Scientist: The target is a DUF664 domain-containing protein from Bacillaceae, possibly just one domain of it: MNMYCQSAFHQLEVVIASLSEIIGQLTEEDMQLRPTRGKYSIGELLAHIATIPAADGYITEGASKEKMERFYETVNMKSKDEILDHLFHNFAQLKAQFEYYTEEELQEETTSWWDVRYTRYEWLVQIVAHMYHHRGQLQAMLVHSYNKDLEVLLFE

The starting design is a 69-residue minibinder: RDREAEVRELLSVAYGLSPEDAAEFLEAVRRSGDDEEARREFLSRFAERVGGISERLLRALFDYVARSQ

Predicted structure:
Amino acid sequence: MNMYCQSAFHQLEVVIASLSEIIGQLTEEDMQLRPTRGKYSIGELLAHIATIPAADGYITEGASKEKMERFYETVNMKSKDEILDHLFHNFAQLKAQFEYYTEEELQEETTSWWDVRYTRYEWLVQIVAHMYHHRGQLQAMLVHSYNKDLEVLLFE
Amino acid sequence: RDREAEVRELLSVAYGLSPEDAAEFLEAVRRSGDDEEARREFLSRFAERVGGISERLLRALFDYVARSQ
């Protein structure tokens, strides 16, 4: 893996580890908290976050809309343990996927089913941004809606 | 059914630990109990030796495995 991908995966390790620590400090009851009617609960957001490395790994390969719909139909995470299982497995799968790419493959463009075209490297950068976006969303929900001051370092 | 076998497969296949390193990691989880110093020393040495995985992520995995039995 080249040093640019290594740096991106280092930042993904930070977000995965901190998310795992956040989840470890939540109860199953906390997972049901919903700040805004009709929007994500804490558990629903966490389940969404846990799917990102798998879903965006498929997008990096140009997955069709139909493939993504079938993937999302298989996602079923309710408990903390299920979310942690998916988070760790999906991250490892994404890392293995990027270890396989040659330098030429990283520079090749793939097109998402909604017509965004990035190099595979830029998809990796987007995956980092996507994970941190939702960790920020999660943190804001916990702190501002529920006064949950968790003792988790969000960065190194 | 066998939770340990599932976790061993995760460590070796998904995270690239050798069978020996995965077994060592699982034994350390089983052995450590509440000894925070022993856990920290193990994780630091293990992370340095195996490479490719941060100590912080290994600690998160350690806690996850401990929670899974």
């Amino acid at each position: 893996m080249n040093m640019y991908c290594q740096s991106a995966f280092h930042q993904l390790e930070v977000v995965i580890a901190s998310l795992s620590e956040i989840i470890g400090q939540l109860t199953e009851e906390d997972m049901q908290l919903r700040p805004t009617r009709g929007k994500y609960s804490i558990g629903e957001l966490l389940a969404h976050i846990a799917t990102i490395p798998a879903a965006d790994g498929y997008i990096t390969e140009g997955a069709s809309k139909e493939k993504m719909e079938r993937f999302y139909e298989t996602v079923n995470m309710k408990s903390k343990d299920e979310i942690l299982d998916h988070l760790f497995h999906n991250f490892a799968q994404l890392k293995a996927q990027f270890e396989y790419y040659t330098e030429e493959e990283l520079q090749e463009e793939t097109t998402s089913w909604w017509d965004v075209r990035y190099t595979r490297y830029e998809w990796l950068v987007q995956i980092v941004a996507h994970m941190y976006h939702h960790r920020g969303q999660l943190q804001a929900m916990l702190v501002h809606s529920y006064n949950k001051d968790l003792e988790v370092l969000l960065f190194e | 059914r066998d939770r340990e076998a599932e976790v061993r497969e995760l460590l070796s296949v998904a995270y690239g630990l050798s069978p020996e390193d995965a077994a060592e990691f699982l034994e350390a989880v089983r052995r450590s109990g509440d000894d925070e110093e022993a856990r920290r020393e193990f994780l630091s040495r293990f992370a340095e030796r195996v490479g490719g995985i941060s100590e912080r992520l290994l600690r998160a995995l350690f806690d996850y495995v401990a929670r899974s039995q």

Where do they meet?

Colleague: The binder's first and fourth helices lie against a mostly helical target surface. Target Ile16, Ala17, Phe88, Phe91 and Ala92 offer nonpolar patches, flanked by acidic Glu13, Glu21, Asp81 and Asp85. All structures and binding effects here, however believable, are computed rather than measured.

Scientist: What does A60F do, in the fourth helix?

Colleague: Predicted binding is about unchanged. Ala60 touches target Ala17 and Phe88, while phenylalanine reaches Ile16, Ser20 and Phe88. The pose shifts, and binder Arg1 gains contacts as Ser54 loses its hydrogen bonds, perhaps an even trade. The starting sequence remains the working design.

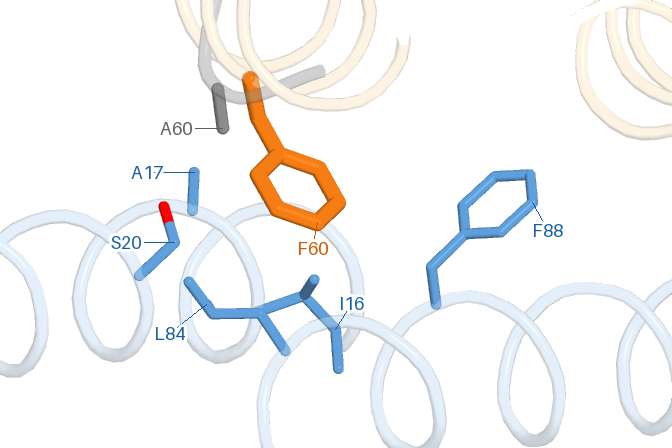
A60F near target Ile16, Ala17 and Phe88, with the old side chain gray, the new one orange and target residues blue. In every panel, a dashed line is a polar contact in that particular model; some don't hold up in repeat predictions, and the text doesn't count them.

Scientist: And R56E, in the same helix?

Colleague: This variant is expected to be a weaker binder. Arg56 lies against target Ala17, Ser18 and Leu153, forms a salt bridge with Glu21 and hydrogen-bonds to Leu153's backbone. Glutamate loses all that and brings a negative charge near target Glu156.

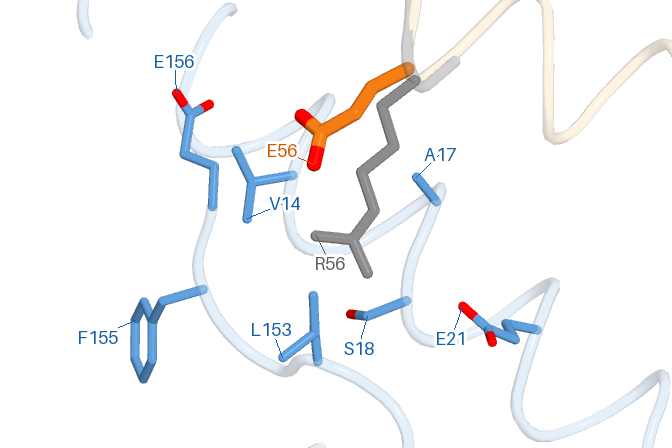
R56E beside target Glu21, Leu153 and Glu156.

Scientist: What about R56H?

Colleague: Again, a weaker binder is expected. Histidine keeps only the contact with target Ala17. Short and mostly neutral, it probably cannot bridge Glu21 and the Leu153 loop as arginine does.

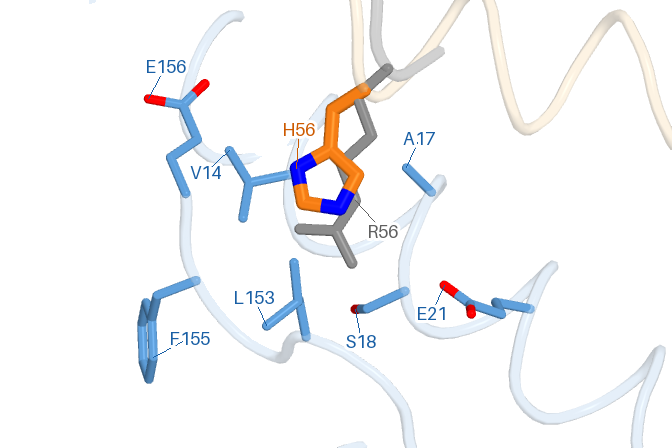
R56H near target Ala17, Glu21 and Leu153.

Scientist: How does S54G fare, in the loop before that helix?

Colleague: It is expected to bind about as well, and is not kept. Ser54 hydrogen-bonds to target Glu13 through both backbone and side chain. Glycine retains the backbone bond, so the hydroxyl seems dispensable.

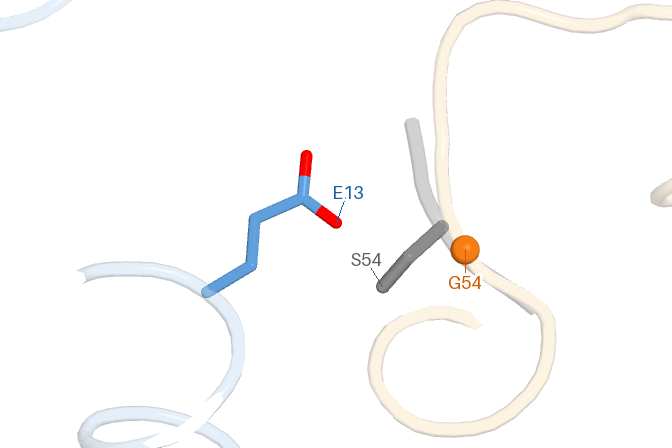
S54G next to target Glu13.

Scientist: What happens with R56K?

Colleague: It is expected to be a weaker binder. The variant has no reliable pose, so its contacts cannot be read. Charge alone apparently falls short; arginine's broad guanidinium group may be needed to engage target Glu21 and the loop backbone together. Arg56 stays.

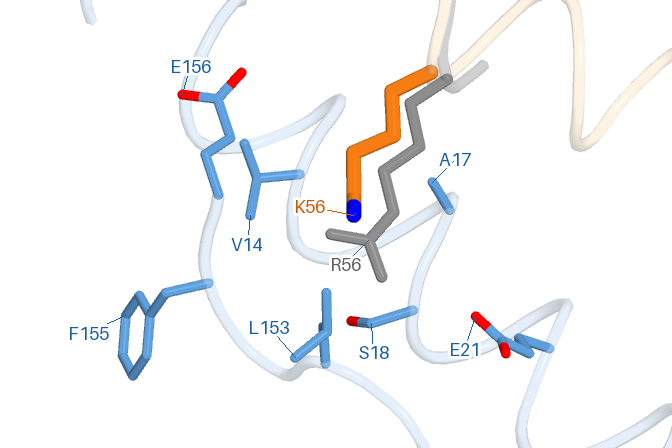
R56K among target Ala17, Glu21 and Leu153.

Scientist: And L57P, next door?

Colleague: The prediction hardly moves, so leucine stays. Leu57 touches target Glu13 and Ile16, proline only Glu13. Binder Ser54 loses its bonds to Glu13, but Tyr15 gains one and Arg3 pairs with target Asp81, which may compensate.

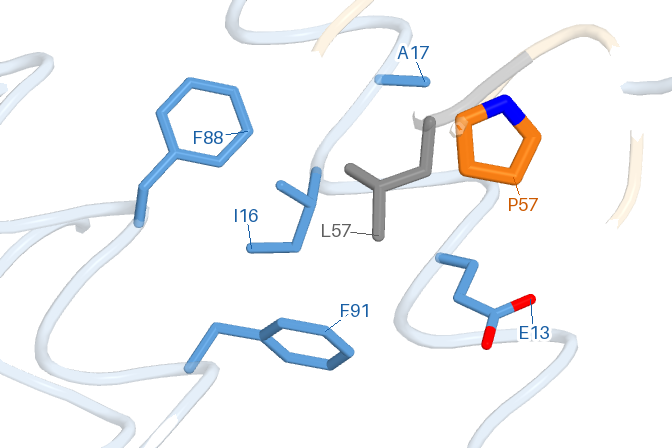
L57P near target Glu13, Ile16 and Phe88.

Scientist: What about L10V, in the first helix?

Colleague: That is expected to be a much stronger binder, and it becomes the working design. Leucine rests on target His89, whereas valine rests on Ala92. Binder Arg3 gains a salt bridge with target Asp81, and binder Glu6 and Glu9 gain hydrogen bonds to the His89 backbone and Gln93, respectively. The smaller side chain may let the helix settle more favorably.

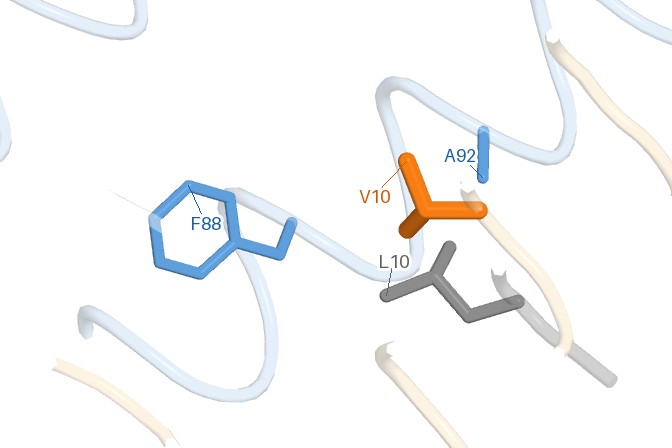
L10V by target Phe88 and Ala92, with the old binder laid onto the new pose.

Scientist: Does S44R, in the third helix, change anything?

Colleague: Expected binding stays level, and the edit is left out. Neither serine nor arginine touches the target consistently, so the added charge has no evident partner.

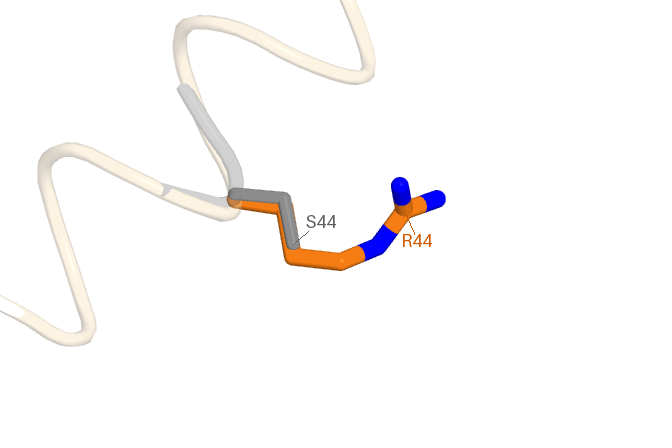
S44R, with no target residue close enough to draw.

Scientist: What about Y15Q, R56H and Y64D together?

Colleague: A far weaker binder is expected, with no dependable pose. In the working design, Tyr15 hydrogen-bonds to target Glu13 and lies against Phe91 and Lys95, while Tyr64 covers target Leu84, Asp85 and Phe88. Both rings disappear along with Arg56. R56H is unfavorable alone, but the blame here cannot be apportioned.

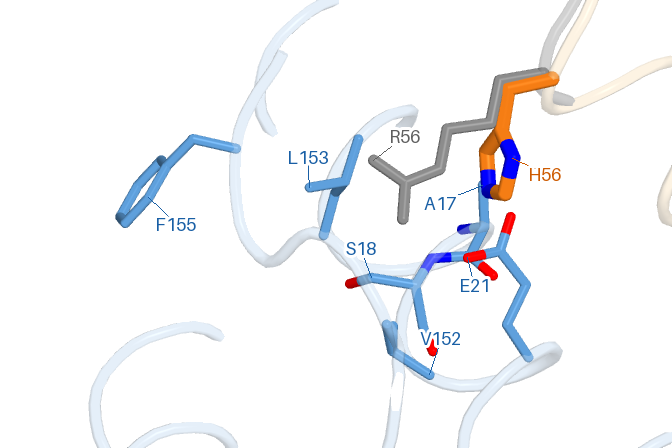
R56H near target Glu21 and Leu153, with the variant laid onto the earlier design's pose.

Scientist: And Y15S alone, in the first helix?

Colleague: It is expected to be a weaker binder. Serine only grazes target Lys95, giving up tyrosine's contacts with Glu13 and Phe91. Binder Arg1 and Gly52 gain contacts elsewhere, but these seem not to replace the ring and its far-reaching hydroxyl.

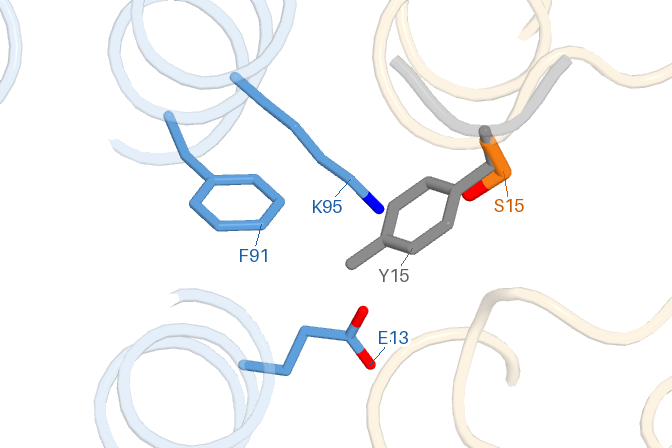
Y15S beside target Glu13, Phe91 and Lys95.

Scientist: How about combining E9T, Y15D and S54H?

Colleague: The combination is expected to be a much weaker binder. Thr9 loses glutamate's hydrogen bond to target Gln93, Asp15 makes no lasting contact, and His54 trades the bonds to target Glu13 for contact with His10. Binder Ala14 also loses its hold on target Ala92 and the Lys95 backbone. No single edit can be blamed.

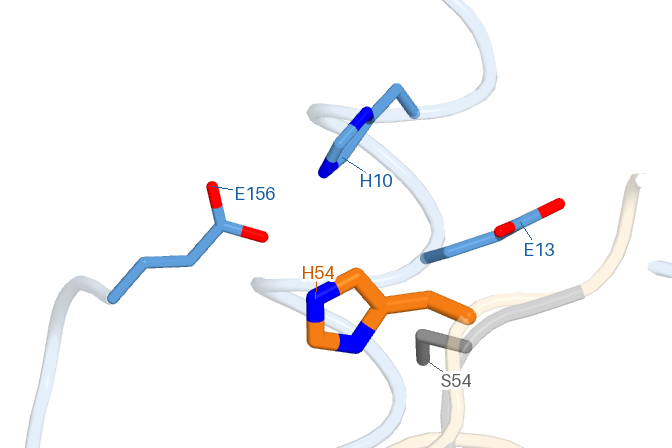
S54H near target His10, Glu13 and Glu156.

Scientist: What does E9I do by itself?

Colleague: It gives what is expected to be a weaker binder. Glu9 hydrogen-bonds to target Gln93, while isoleucine merely brushes Ala92 and Gln93. It probably sacrifices a polar partner without burying much in return.

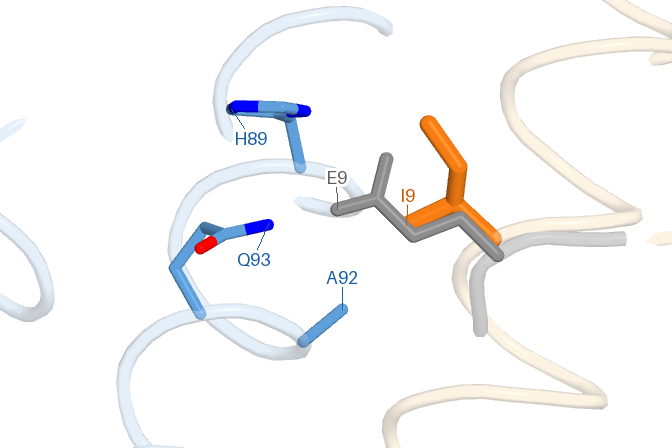
E9I near target His89, Ala92 and Gln93.

Scientist: And Y64F, back in the fourth helix?

Colleague: This one is expected to be a stronger binder, and the working design takes it on. The ring still covers target Leu84, Asp85 and Phe88, but the hydroxyl's bond to Asp85 is gone. That bond may not repay the cost of displacing water, though the contacts themselves don't explain the gain.

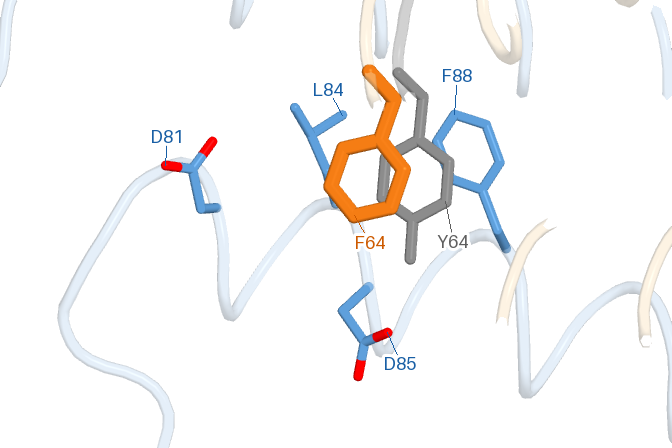
Y64F against target Leu84, Asp85 and Phe88.

Scientist: What about A14G?

Colleague: No real change is predicted, so alanine stays. Glycine loses the methyl group's packing on target Ala92 and Lys95 but keeps the backbone hydrogen bond with Lys95, suggesting that the methyl adds little.

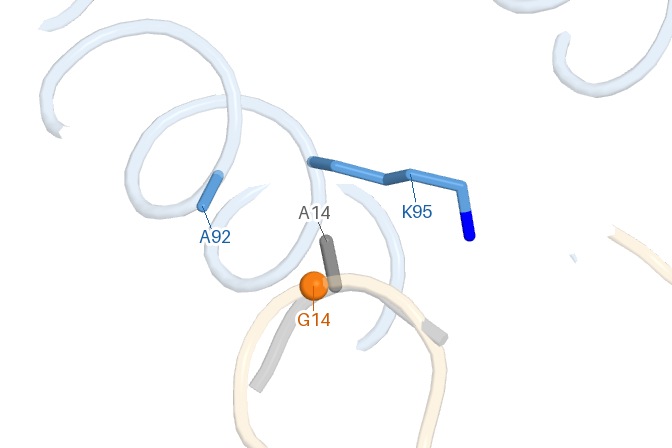
A14G beside target Ala92 and Lys95.

Scientist: How does F64K compare?

Colleague: We would expect a weaker binder. Lysine gains a salt bridge with target Asp85 and still touches Phe88, but loses phenylalanine's packing on Leu84 and Asp85. Binder Glu6 also loses its contacts with target His89. Nonpolar coverage appears to matter more here than pairing with Asp85.

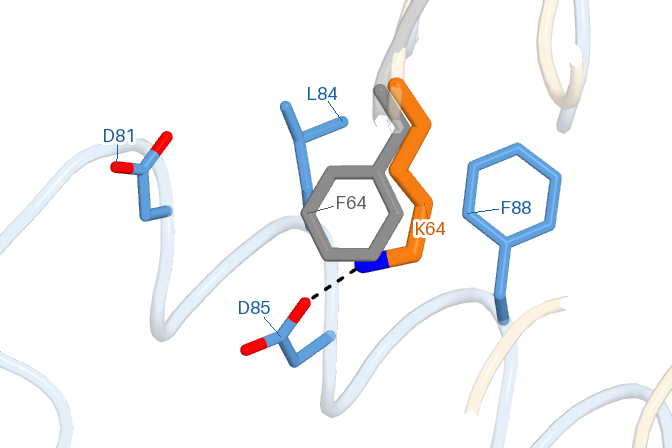
F64K near target Leu84, Asp85 and Phe88.

Scientist: And L57F?

Colleague: It is expected to be a stronger binder and joins the working design. Leu57 by now touches only target Glu13, whereas phenylalanine also reaches Ile16, Phe88 and Phe91. Binder Val13 and Ala60 gain packing too. The ring plausibly fills a hydrophobic space that neither leucine nor proline spans.

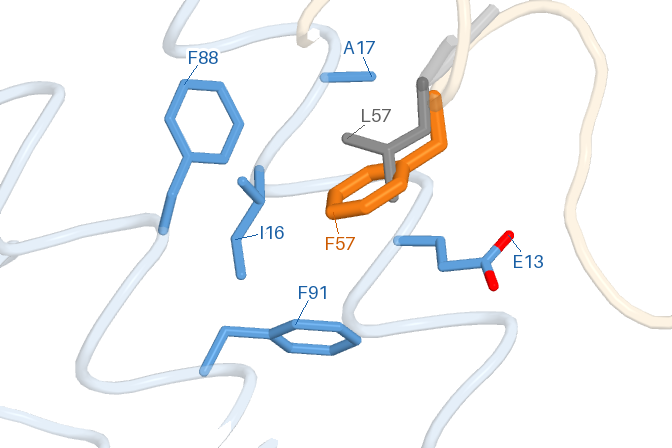
L57F among target Glu13, Ile16, Phe88 and Phe91.

Scientist: What does D2S do, near the binder's N-terminus?

Colleague: Predicted binding is much the same, and Asp2 is retained. Neither side chain has a persistent partner on the target.

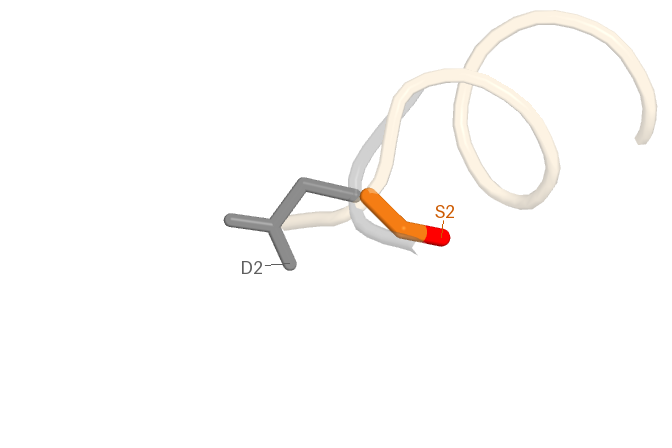
D2S, with no target residue near enough to show.

Scientist: And R1M, R3Q and E6R together?

Colleague: The trio is expected to make a stronger binder, and all three are carried forward. Glu6 sits near the like charge of target Asp85; Arg6 instead forms a salt bridge with it, hydrogen-bonds to its backbone and to His89, and lies against Phe88. Met1 touches Asp85, where Arg1 has no steady contact, while Gln3 gives up arginine's salt bridge with target Asp81. Reversing the charge at position 6 is an appealing explanation, but no variant isolates it.

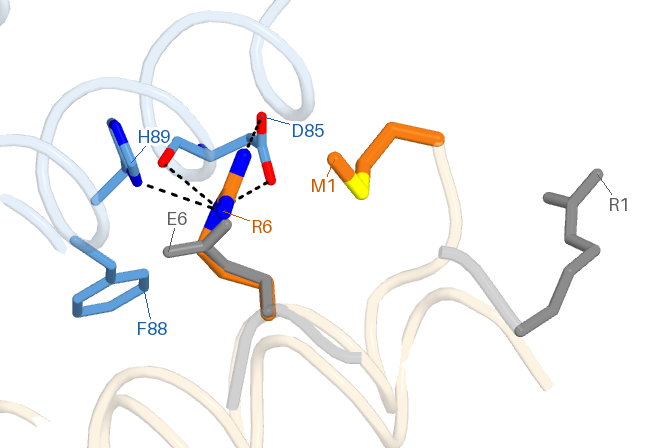
E6R and R1M near target Asp85, Phe88 and His89.

Scientist: Which design comes out best overall?

Colleague: The one carrying R1M, R3Q, E6R, L10V, L57F and Y64F. It has a confidently predicted interface and is expected to be a far stronger binder than the starting design.

Its sequence is: MDQEARVREVLSVAYGLSPEDAAEFLEAVRRSGDDEEARREFLSRFAERVGGISERFLRALFDFVARSQ

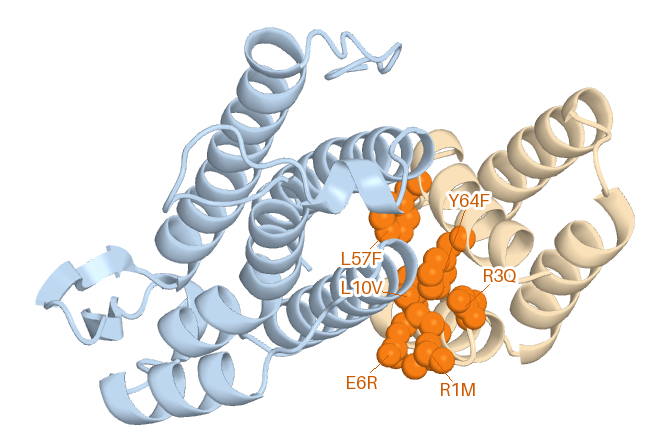
The final complex, with the target pale blue, the binder pale orange and side chains that differ from the start as orange spheres.

Scientist: So what does this target want from a binder?

Colleague: The predictions favor nonpolar packing around target Phe88, bordered by well-placed polar contacts. On the binder, that means phenylalanine at 57 and 64, and valine rather than leucine at 10. They favor Arg56 linking target Glu21 to the Leu153 loop, Tyr15 spanning target Glu13, Phe91 and Lys95, and a hydrogen-bonding glutamate at 9. Arginine at 6 suits target Asp85, though its support comes only from a combined variant.

Binder positions 14 and 54 tolerate glycine, which keeps their backbone bonds, and the edits at 2 and 44 matter little. The predictions argue against replacing Arg56, even with lysine, shrinking Tyr15, putting isoleucine at 9, or trading the ring at 64 for a charge.